The target was a thioredoxin-like fold domain-containing protein from the DPANN group.

Target sequence: MKVKIFTKDECPNCPQAKDIGEKLETEGHNIEYYNISTIDGLTESSFYRIMSTPSILITEDDNKERNAWRSTLPSITEIRKVLAK

Starting nanobody, numbered sequentially along the chain: QVQLQESGGGLVQAGGSLRLSCAASGRTFSIYSMGWFRQAPGKEREFVAAIRWSGGTTKYVDSVKGRFTISRDNSKNTVYLEMNSLKPEDTAVYYCGATVRIITSSGRPVFEGYWGQGTQVTVSS

In silico complex, binder last:
Amino acid sequence: MKVKIFTKDECPNCPQAKDIGEKLETEGHNIEYYNISTIDGLTESSFYRIMSTPSILITEDDNKERNAWRSTLPSITEIRKVLAK
Amino acid sequence: QVQLQESGGGLVQAGGSLRLSCAASGRTFSIYSMGWFRQAPGKEREFVAAIRWSGGTTKYVDSVKGRFTISRDNSKNTVYLEMNSLKPEDTAVYYCGATVRIITSSGRPVFEGYWGQGTQVTVSS
Repeated sequence: MKVKIFTKDECPNCPQAKDIGEKLETEGHNIEYYNISTIDGLTESSFYRIMSTPSILITEDDNKERNAWRSTLPSITEIRKVLAK
Repeated sequence: QVQLQESGGGLVQAGGSLRLSCAASGRTFSIYSMGWFRQAPGKEREFVAAIRWSGGTTKYVDSVKGRFTISRDNSKNTVYLEMNSLKPEDTAVYYCGATVRIITSSGRPVFEGYWGQGTQVTVSS
């Protein structure tokens, strides 16, 4: 599974999402970061209909969506529960 | 560095068809996805379509679904946009975009994006 973290420039709540990503990385999880202010981030957000930042998405390795938090950031415990399955 | 070369734009009457191409070249890179964006005069650049390089999953903006088809040729690092049933509101500069994946020394993937120069599509009534 992969965790995809969507941010943008000048985003007050994006540092919290990046902190979650860093903690999950130290636990050995696969974390991908996308800035929607860039071409690559905008394109990836379009695949998953990400309309706001920060957003967190869990996908299979083939990019199939498994879980998404598109409005309110989850707790890291909520994310860990999905990744443990 | 990656360079994108677009071709296939032009002037066409409403109801007509065009096929755009965009080839990626340069030093060693791994394409993650490619896509098309468009910009009409006085408007922001908007998403049109994209294709995942692995597996070929596609996404379209709603206004072009059923009319436009994105496809790729992995051996040529090329993406295509078949545009059918063209309307005057499709008139814009069409930009190819590419997302490449780079593995850093830490092993974490980093994504970089590149734009083409744009190709004009004009649909007359």

All structures and binding outcomes here were computed, and none was checked by experiment.

The first trial introduced R52G/T99S into the starting design, the initial parent. Binder R52 had formed a salt bridge with target E44, a hydrogen bond to Y48 and a contact with the target's F47 ring, although it lay near the like charge of K4. Binder T99 had rested against target D40. The pair was computed to be unfavorable and was dropped. No reliable binding pose emerged. Losing the arginine's contacts was a plausible cause, but the two mutations were not separated.

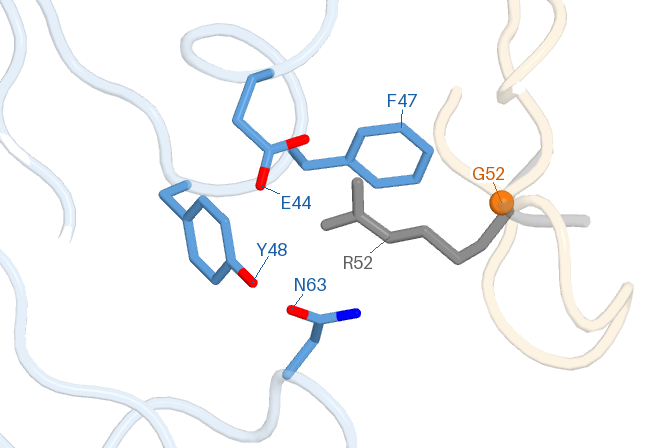
R52G laid onto the parent's pose near target E44, F47 and Y48, with the old side chain gray, the new residue orange and target residues blue. Dashes in these pictures mark polar contacts in a single prediction; the text follows the consensus of the predictions, so the two can differ.

Y32F removed the hydroxyl from a CDR1 tyrosine that had hydrogen-bonded to target K4 and N63. The result was a large predicted loss, and the parent was kept. The variant could not be placed with confidence. Since phenylalanine preserves the ring, the hydroxyl's polar contacts probably helped to locate this loop.

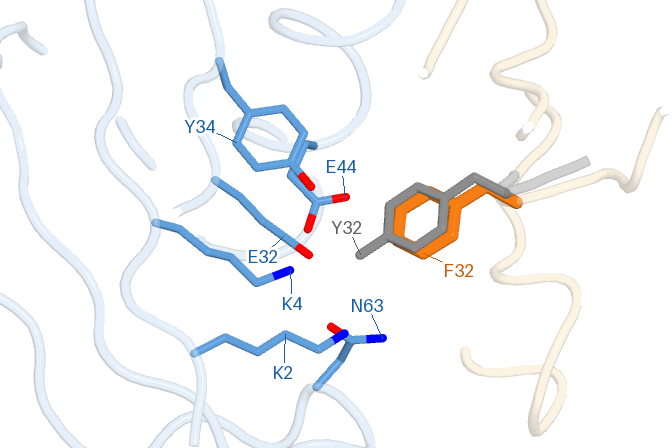
Y32F among target K2, K4, E32, Y34, E44 and N63.

A98I/T99S altered neighbors in CDR3, where A98 had made no steady target contact and T99 had leaned on target D40. This variant was predicted to bind more tightly and became the parent. S99 kept the D40 contact, while I98 only grazed target I39. The bulkier isoleucine may have braced the loop, but the contacts changed little and neither mutation could be credited alone.

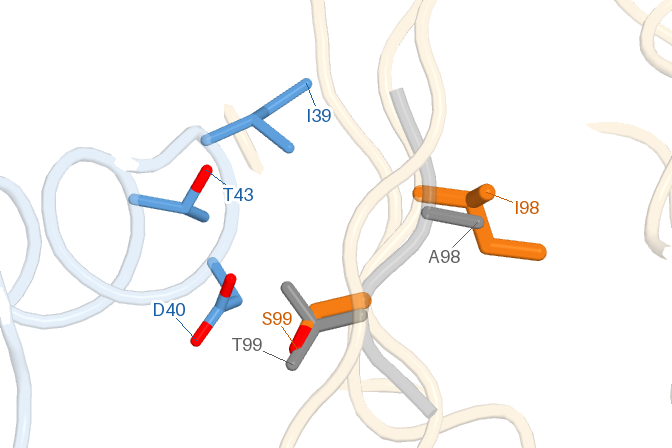
A98I/T99S beside target I39, D40 and T43.

In Y32F/T57R, the tyrosine replaced had been hydrogen-bonded to target N63, and the CDR2 threonine had lightly touched target F47. Binding was predicted to be much weaker, so neither mutation was retained. No dependable complex was modelled. Y32F had done the same alone, which left the effect of the arginine unknown.

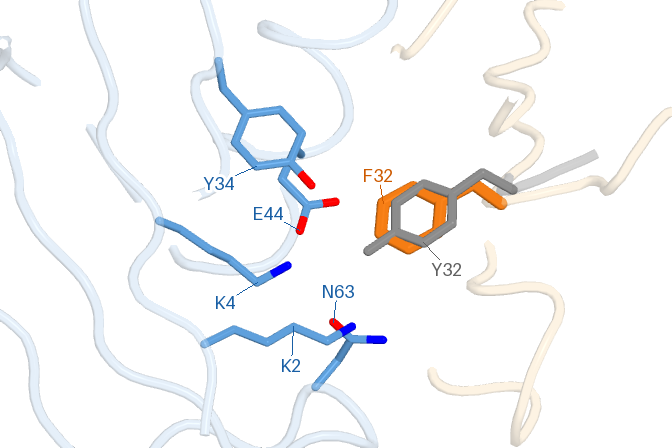
Y32F near target K2, K4, Y34, E44 and N63.

E112R reversed the charge of a CDR3 residue in marginal contact with target D40. Predicted binding was essentially unchanged, and the parent kept E112. The arginine also only skimmed D40. Opposite charges might have been expected to help, but this position was apparently too peripheral to form a useful ion pair.

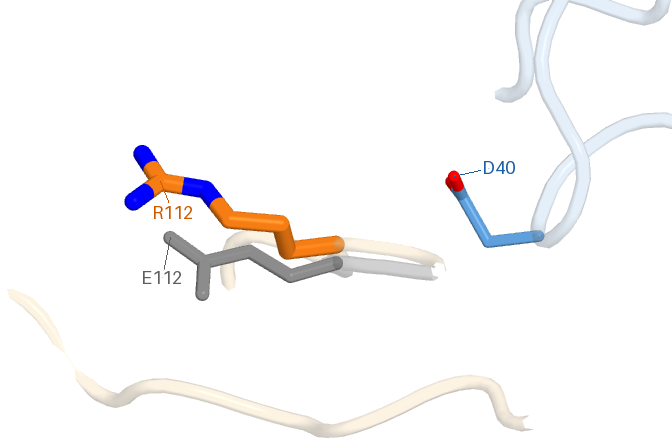
E112R next to target D40.

Y114N exchanged an aromatic CDR3 residue, which had just reached target I39, for a small amide. It brought a predicted gain and was carried forward. N114 touched I39 just as lightly, but the binder's framework F37 now packed against that isoleucine, and binder K65 came near the like charge of target R49. The benefit was probably indirect, with the smaller residue letting the framework settle onto a hydrophobic part of the target helix.

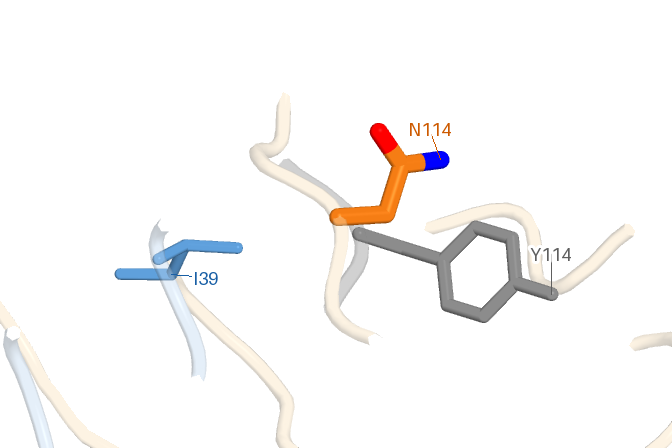
Y114N next to target I39.

F111Y added a hydroxyl to a CDR3 ring that had lain against target E32, Y34 and D40. The mutation was computed to be strongly unfavorable and was discarded. Tyrosine kept only faint contact with those residues, and the backbone hydrogen bond from binder G113 to target D40 disappeared, although binder Y32 gained one to target E44. The hydroxyl may have lacked room and pushed the loop away.

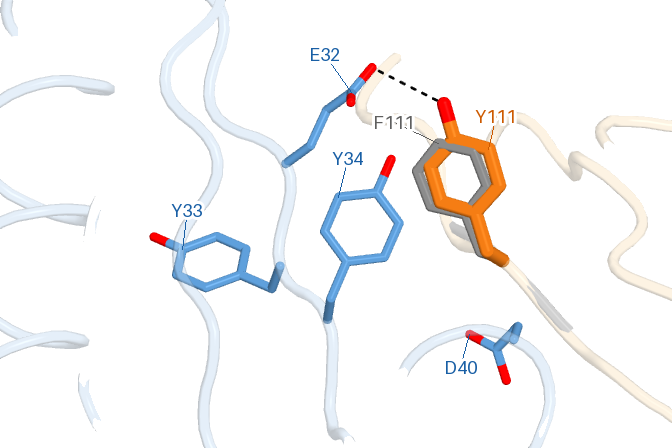
F111Y among target E32, Y33, Y34 and D40.

G113K placed a long, charged side chain on the CDR3 glycine whose backbone had bonded to target D40. A large predicted loss followed, and glycine stayed. The variant had no well-defined pose. Although lysine can pair with aspartate, this spot probably depended on glycine's small size or its freedom of backbone conformation.

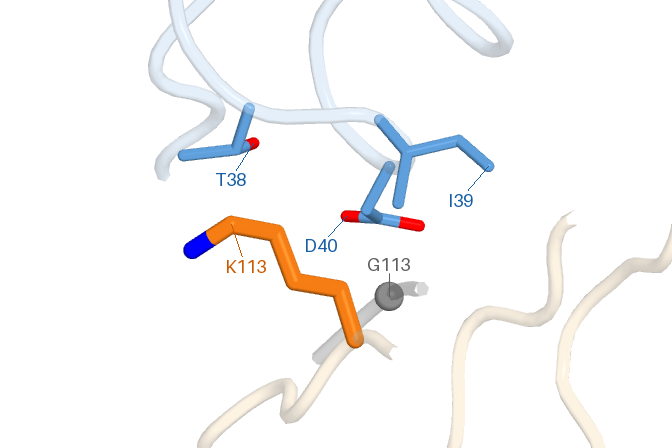
G113K near target T38, I39 and D40.

R52Q/I98T changed both CDR2 and CDR3. Binder R52, still close to target K4, had paired with E44, hydrogen-bonded to Y48 and contacted F47 and N63 of the target, while binder I98 had brushed target I39. The variant was predicted to bind far more weakly and was set aside. Q52 retained only the packing against target F47, and T98 still brushed I39. The lost salt bridge and hydrogen bond offered the clearest explanation, though a cost from threonine could not be excluded.

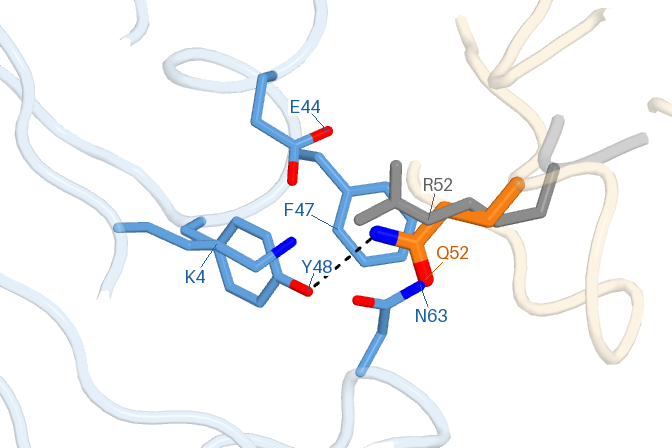
R52Q among target K4, E44, F47, Y48 and N63.

G55D put an acid at a CDR2 position that had no consistent contact with the target. It was computed to be highly unfavorable, leaving the parent in place. D55 came just within reach of target D62, and binder Y32 traded its hydrogen bond to target N63 for bonding and packing with E44. Repulsion between the aspartates, or strain in a turn suited to glycine, may have been responsible.

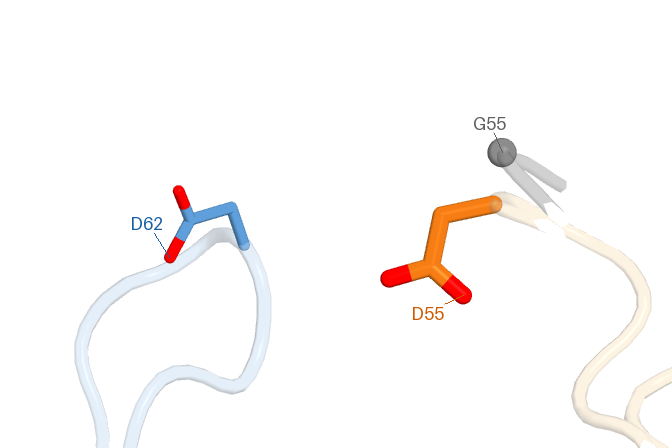
G55D next to target D62.

S33H enlarged a CDR1 serine that had scarcely reached target T43 and F47. The mutation was computed to be favorable and joined A98I/T99S/Y114N in the parent. Histidine hydrogen-bonded to target E44 and packed against target F47 and Y48, and the pose shifted. Binder Y32 gave up its hydrogen bond to N63, bonding instead to target K2 and E32 and resting on the latter. Binder F37 lost its contact with target I39, while R52 was no longer close to target K4. A polar ring seemed well matched to a site where a carboxylate adjoined aromatic side chains.

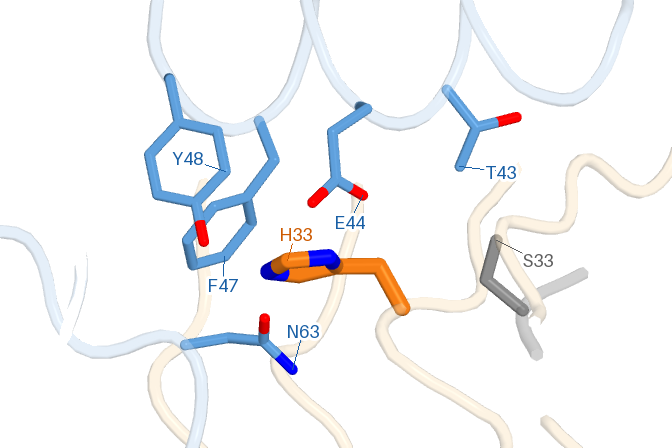
S33H among target T43, E44, F47, Y48 and N63.

H33A cut that histidine, with its links to target E44, F47 and Y48, back to a methyl group. The predicted loss was large, and H33 was retained. No convincing pose remained. Alanine offers neither a side-chain hydrogen bond nor much packing surface, which supported the idea that this site rewarded both reach and polarity.

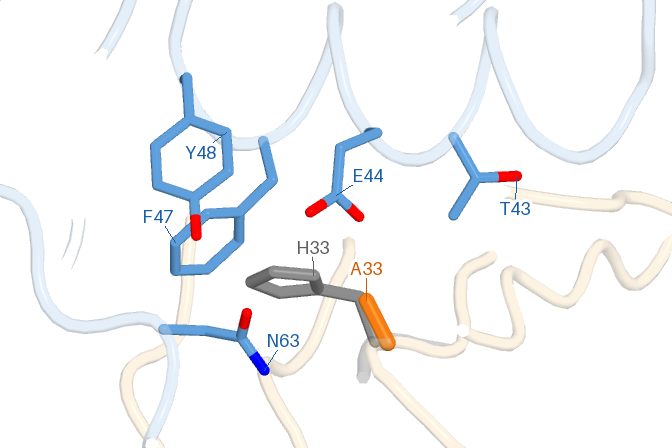
H33A laid onto the parent's pose near target T43, E44, F47 and Y48.

S99K/V100T altered adjacent CDR3 residues. S99 had hydrogen-bonded to target D40 and E44 while nestling against T43 and E44, and the V100 backbone had bonded to D40. The pair was predicted to bind much more weakly and was rejected. Its placement on the target was uncertain. Lysine may have been too long for this close approach to the helix despite its complementary charge, but the part played by V100T was unresolved.

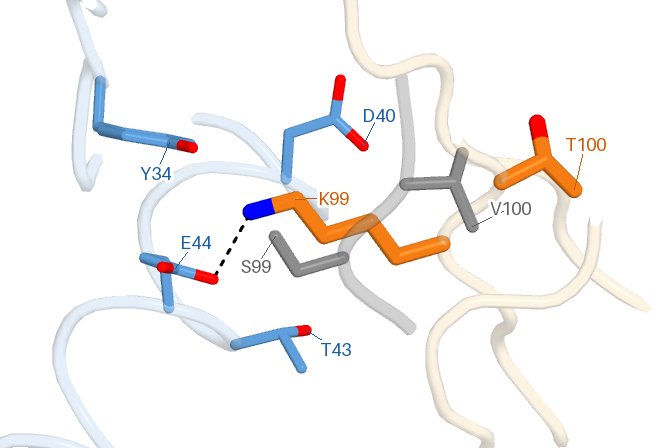
S99K/V100T beside target Y34, D40, T43 and E44.

G97L added a hydrophobic side chain at the base of CDR3, where glycine had made glancing contact with target I39 and T43. This was computed to be very unfavorable, and the parent stood. Leucine did pack against T43, but binder Y32 left target K2 and E32 for K4 and E44. The added bulk probably disturbed the seating of the loops at a cost that outweighed the local contact.

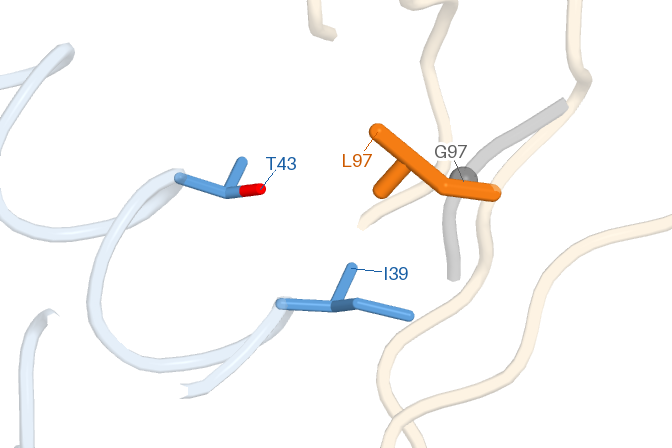
G97L near target I39 and T43, with the parent laid onto the new pose.

K59L/G97P replaced the same glycine together with a CDR2 lysine that had lain along target F47 and hydrogen-bonded to its backbone. The combination gave a large predicted loss and was not adopted. No trustworthy pose was found. Leucine cannot supply lysine's side-chain hydrogen bond, and proline restricts the backbone, so either mutation or both could have been at fault.

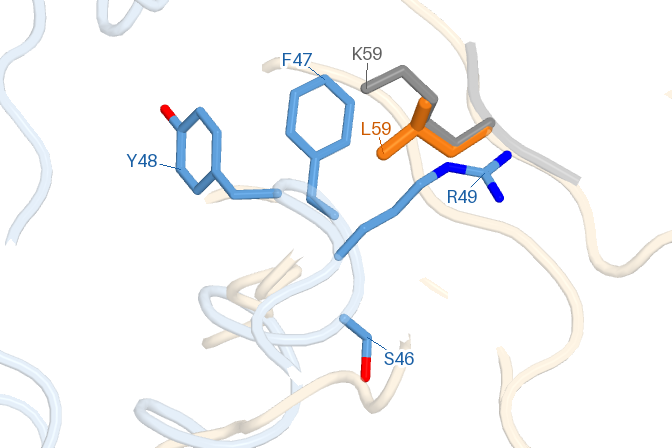
K59L laid onto the parent's pose near target S46, F47, Y48 and R49.

F111R substituted a cation for the CDR3 ring, which in this parent had packed against target I39 and D40. Much weaker binding was predicted, so phenylalanine remained. Arginine formed a salt bridge with D40 and contacted target Y34, but the pose moved. Binder H33 gained contacts with target D40 and T43, while binder Y32 lost target K2 and E32, and R52 again approached target K4. Taken with F111Y, this suggested that the fit of a nonpolar ring mattered more here than added polar chemistry.

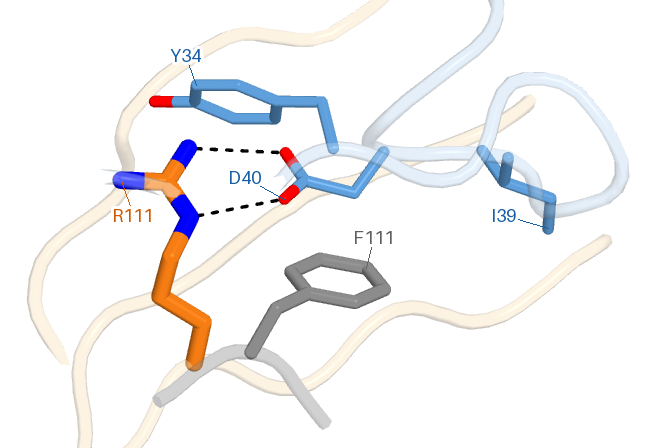
F111R among target Y34, I39 and D40.

I98A restored the starting alanine at a CDR3 position whose backbone had been hydrogen-bonded to target T43. The reversion was computed to be strongly unfavorable, and I98 was kept. The complex could no longer be modelled reliably. Alanine has the same backbone groups, so the contact itself did not explain the result. Isoleucine more likely supported the shape of the loop in this parent.

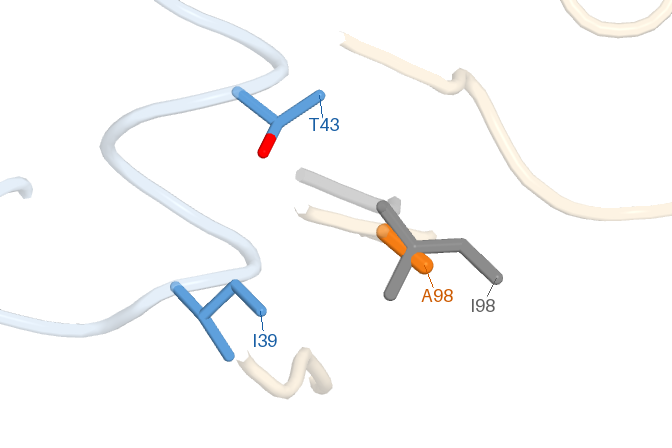
I98A laid onto the parent's pose near target I39 and T43.

I98A/S99V combined that reversion, at the residue bonded to target T43, with replacement of the serine bonded to target D40 and E44. The outcome was a large predicted loss, and the parent was unchanged. No secure pose was obtained. Valine lacks serine's hydroxyl, but I98A alone had been enough for such a loss, so the separate cost of S99V was unknown.

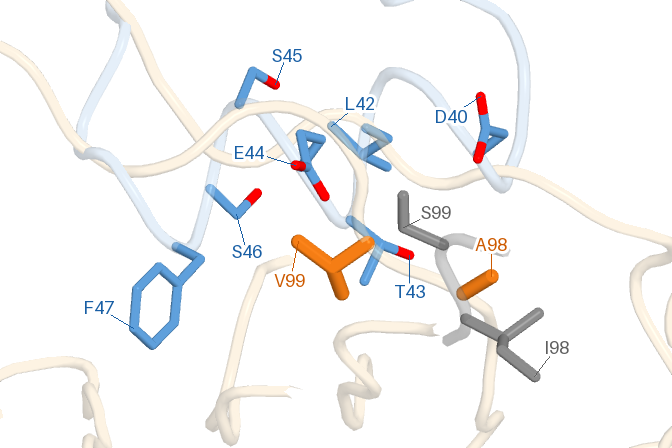
I98A/S99V laid onto the parent's pose near target D40, T43 and E44.

The best design carried S33H/A98I/T99S/Y114N. It had a confidently modelled interface and was predicted to bind far more tightly than the starting nanobody.

Final sequence: QVQLQESGGGLVQAGGSLRLSCAASGRTFSIYHMGWFRQAPGKEREFVAAIRWSGGTTKYVDSVKGRFTISRDNSKNTVYLEMNSLKPEDTAVYYCGISVRIITSSGRPVFEGNWGQGTQVTVSS

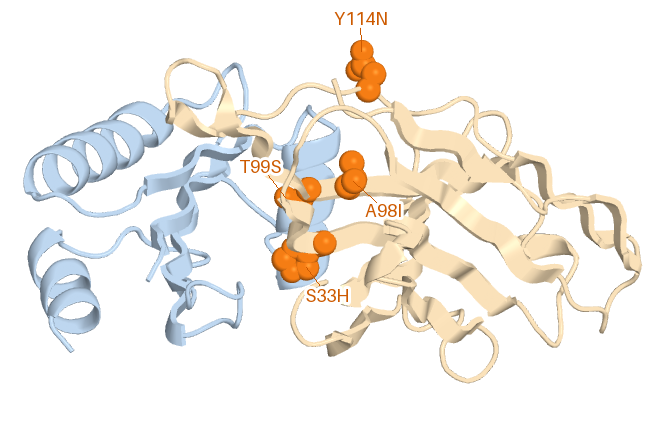
The final complex, with the target pale blue, the binder pale orange and the side chains of S33H/A98I/T99S/Y114N as orange spheres.

The predictions favored a binder that met both the acidic and the hydrophobic parts of the target helix from I39 to Y48. Target D40 and E44 took hydrogen bonds from a small polar residue at binder position 99. D40 also engaged the binder's V100 backbone and R101, while E44 bonded to a histidine at binder position 33. That histidine joined binder A50, R52, T57 and K59 around target F47, and the binder's aromatic F37, F111 and W115 covered target I39 and L42. Beyond the helix, the favored binder kept a tyrosine at 32 to bond with target K2 and E32, and an arginine at 52, which ended up paired with target D62. Isoleucine at binder position 98 and asparagine at 114 appeared to help indirectly.

The predictions disfavored removing the binder's Y32 hydroxyl, shrinking H33 or I98 to alanine, making F111 more polar, and putting bulky or charged residues in place of G55, G97 or G113. A new salt bridge or packing contact did not bring a predicted gain when it came with a poorer fit across the rest of the interface.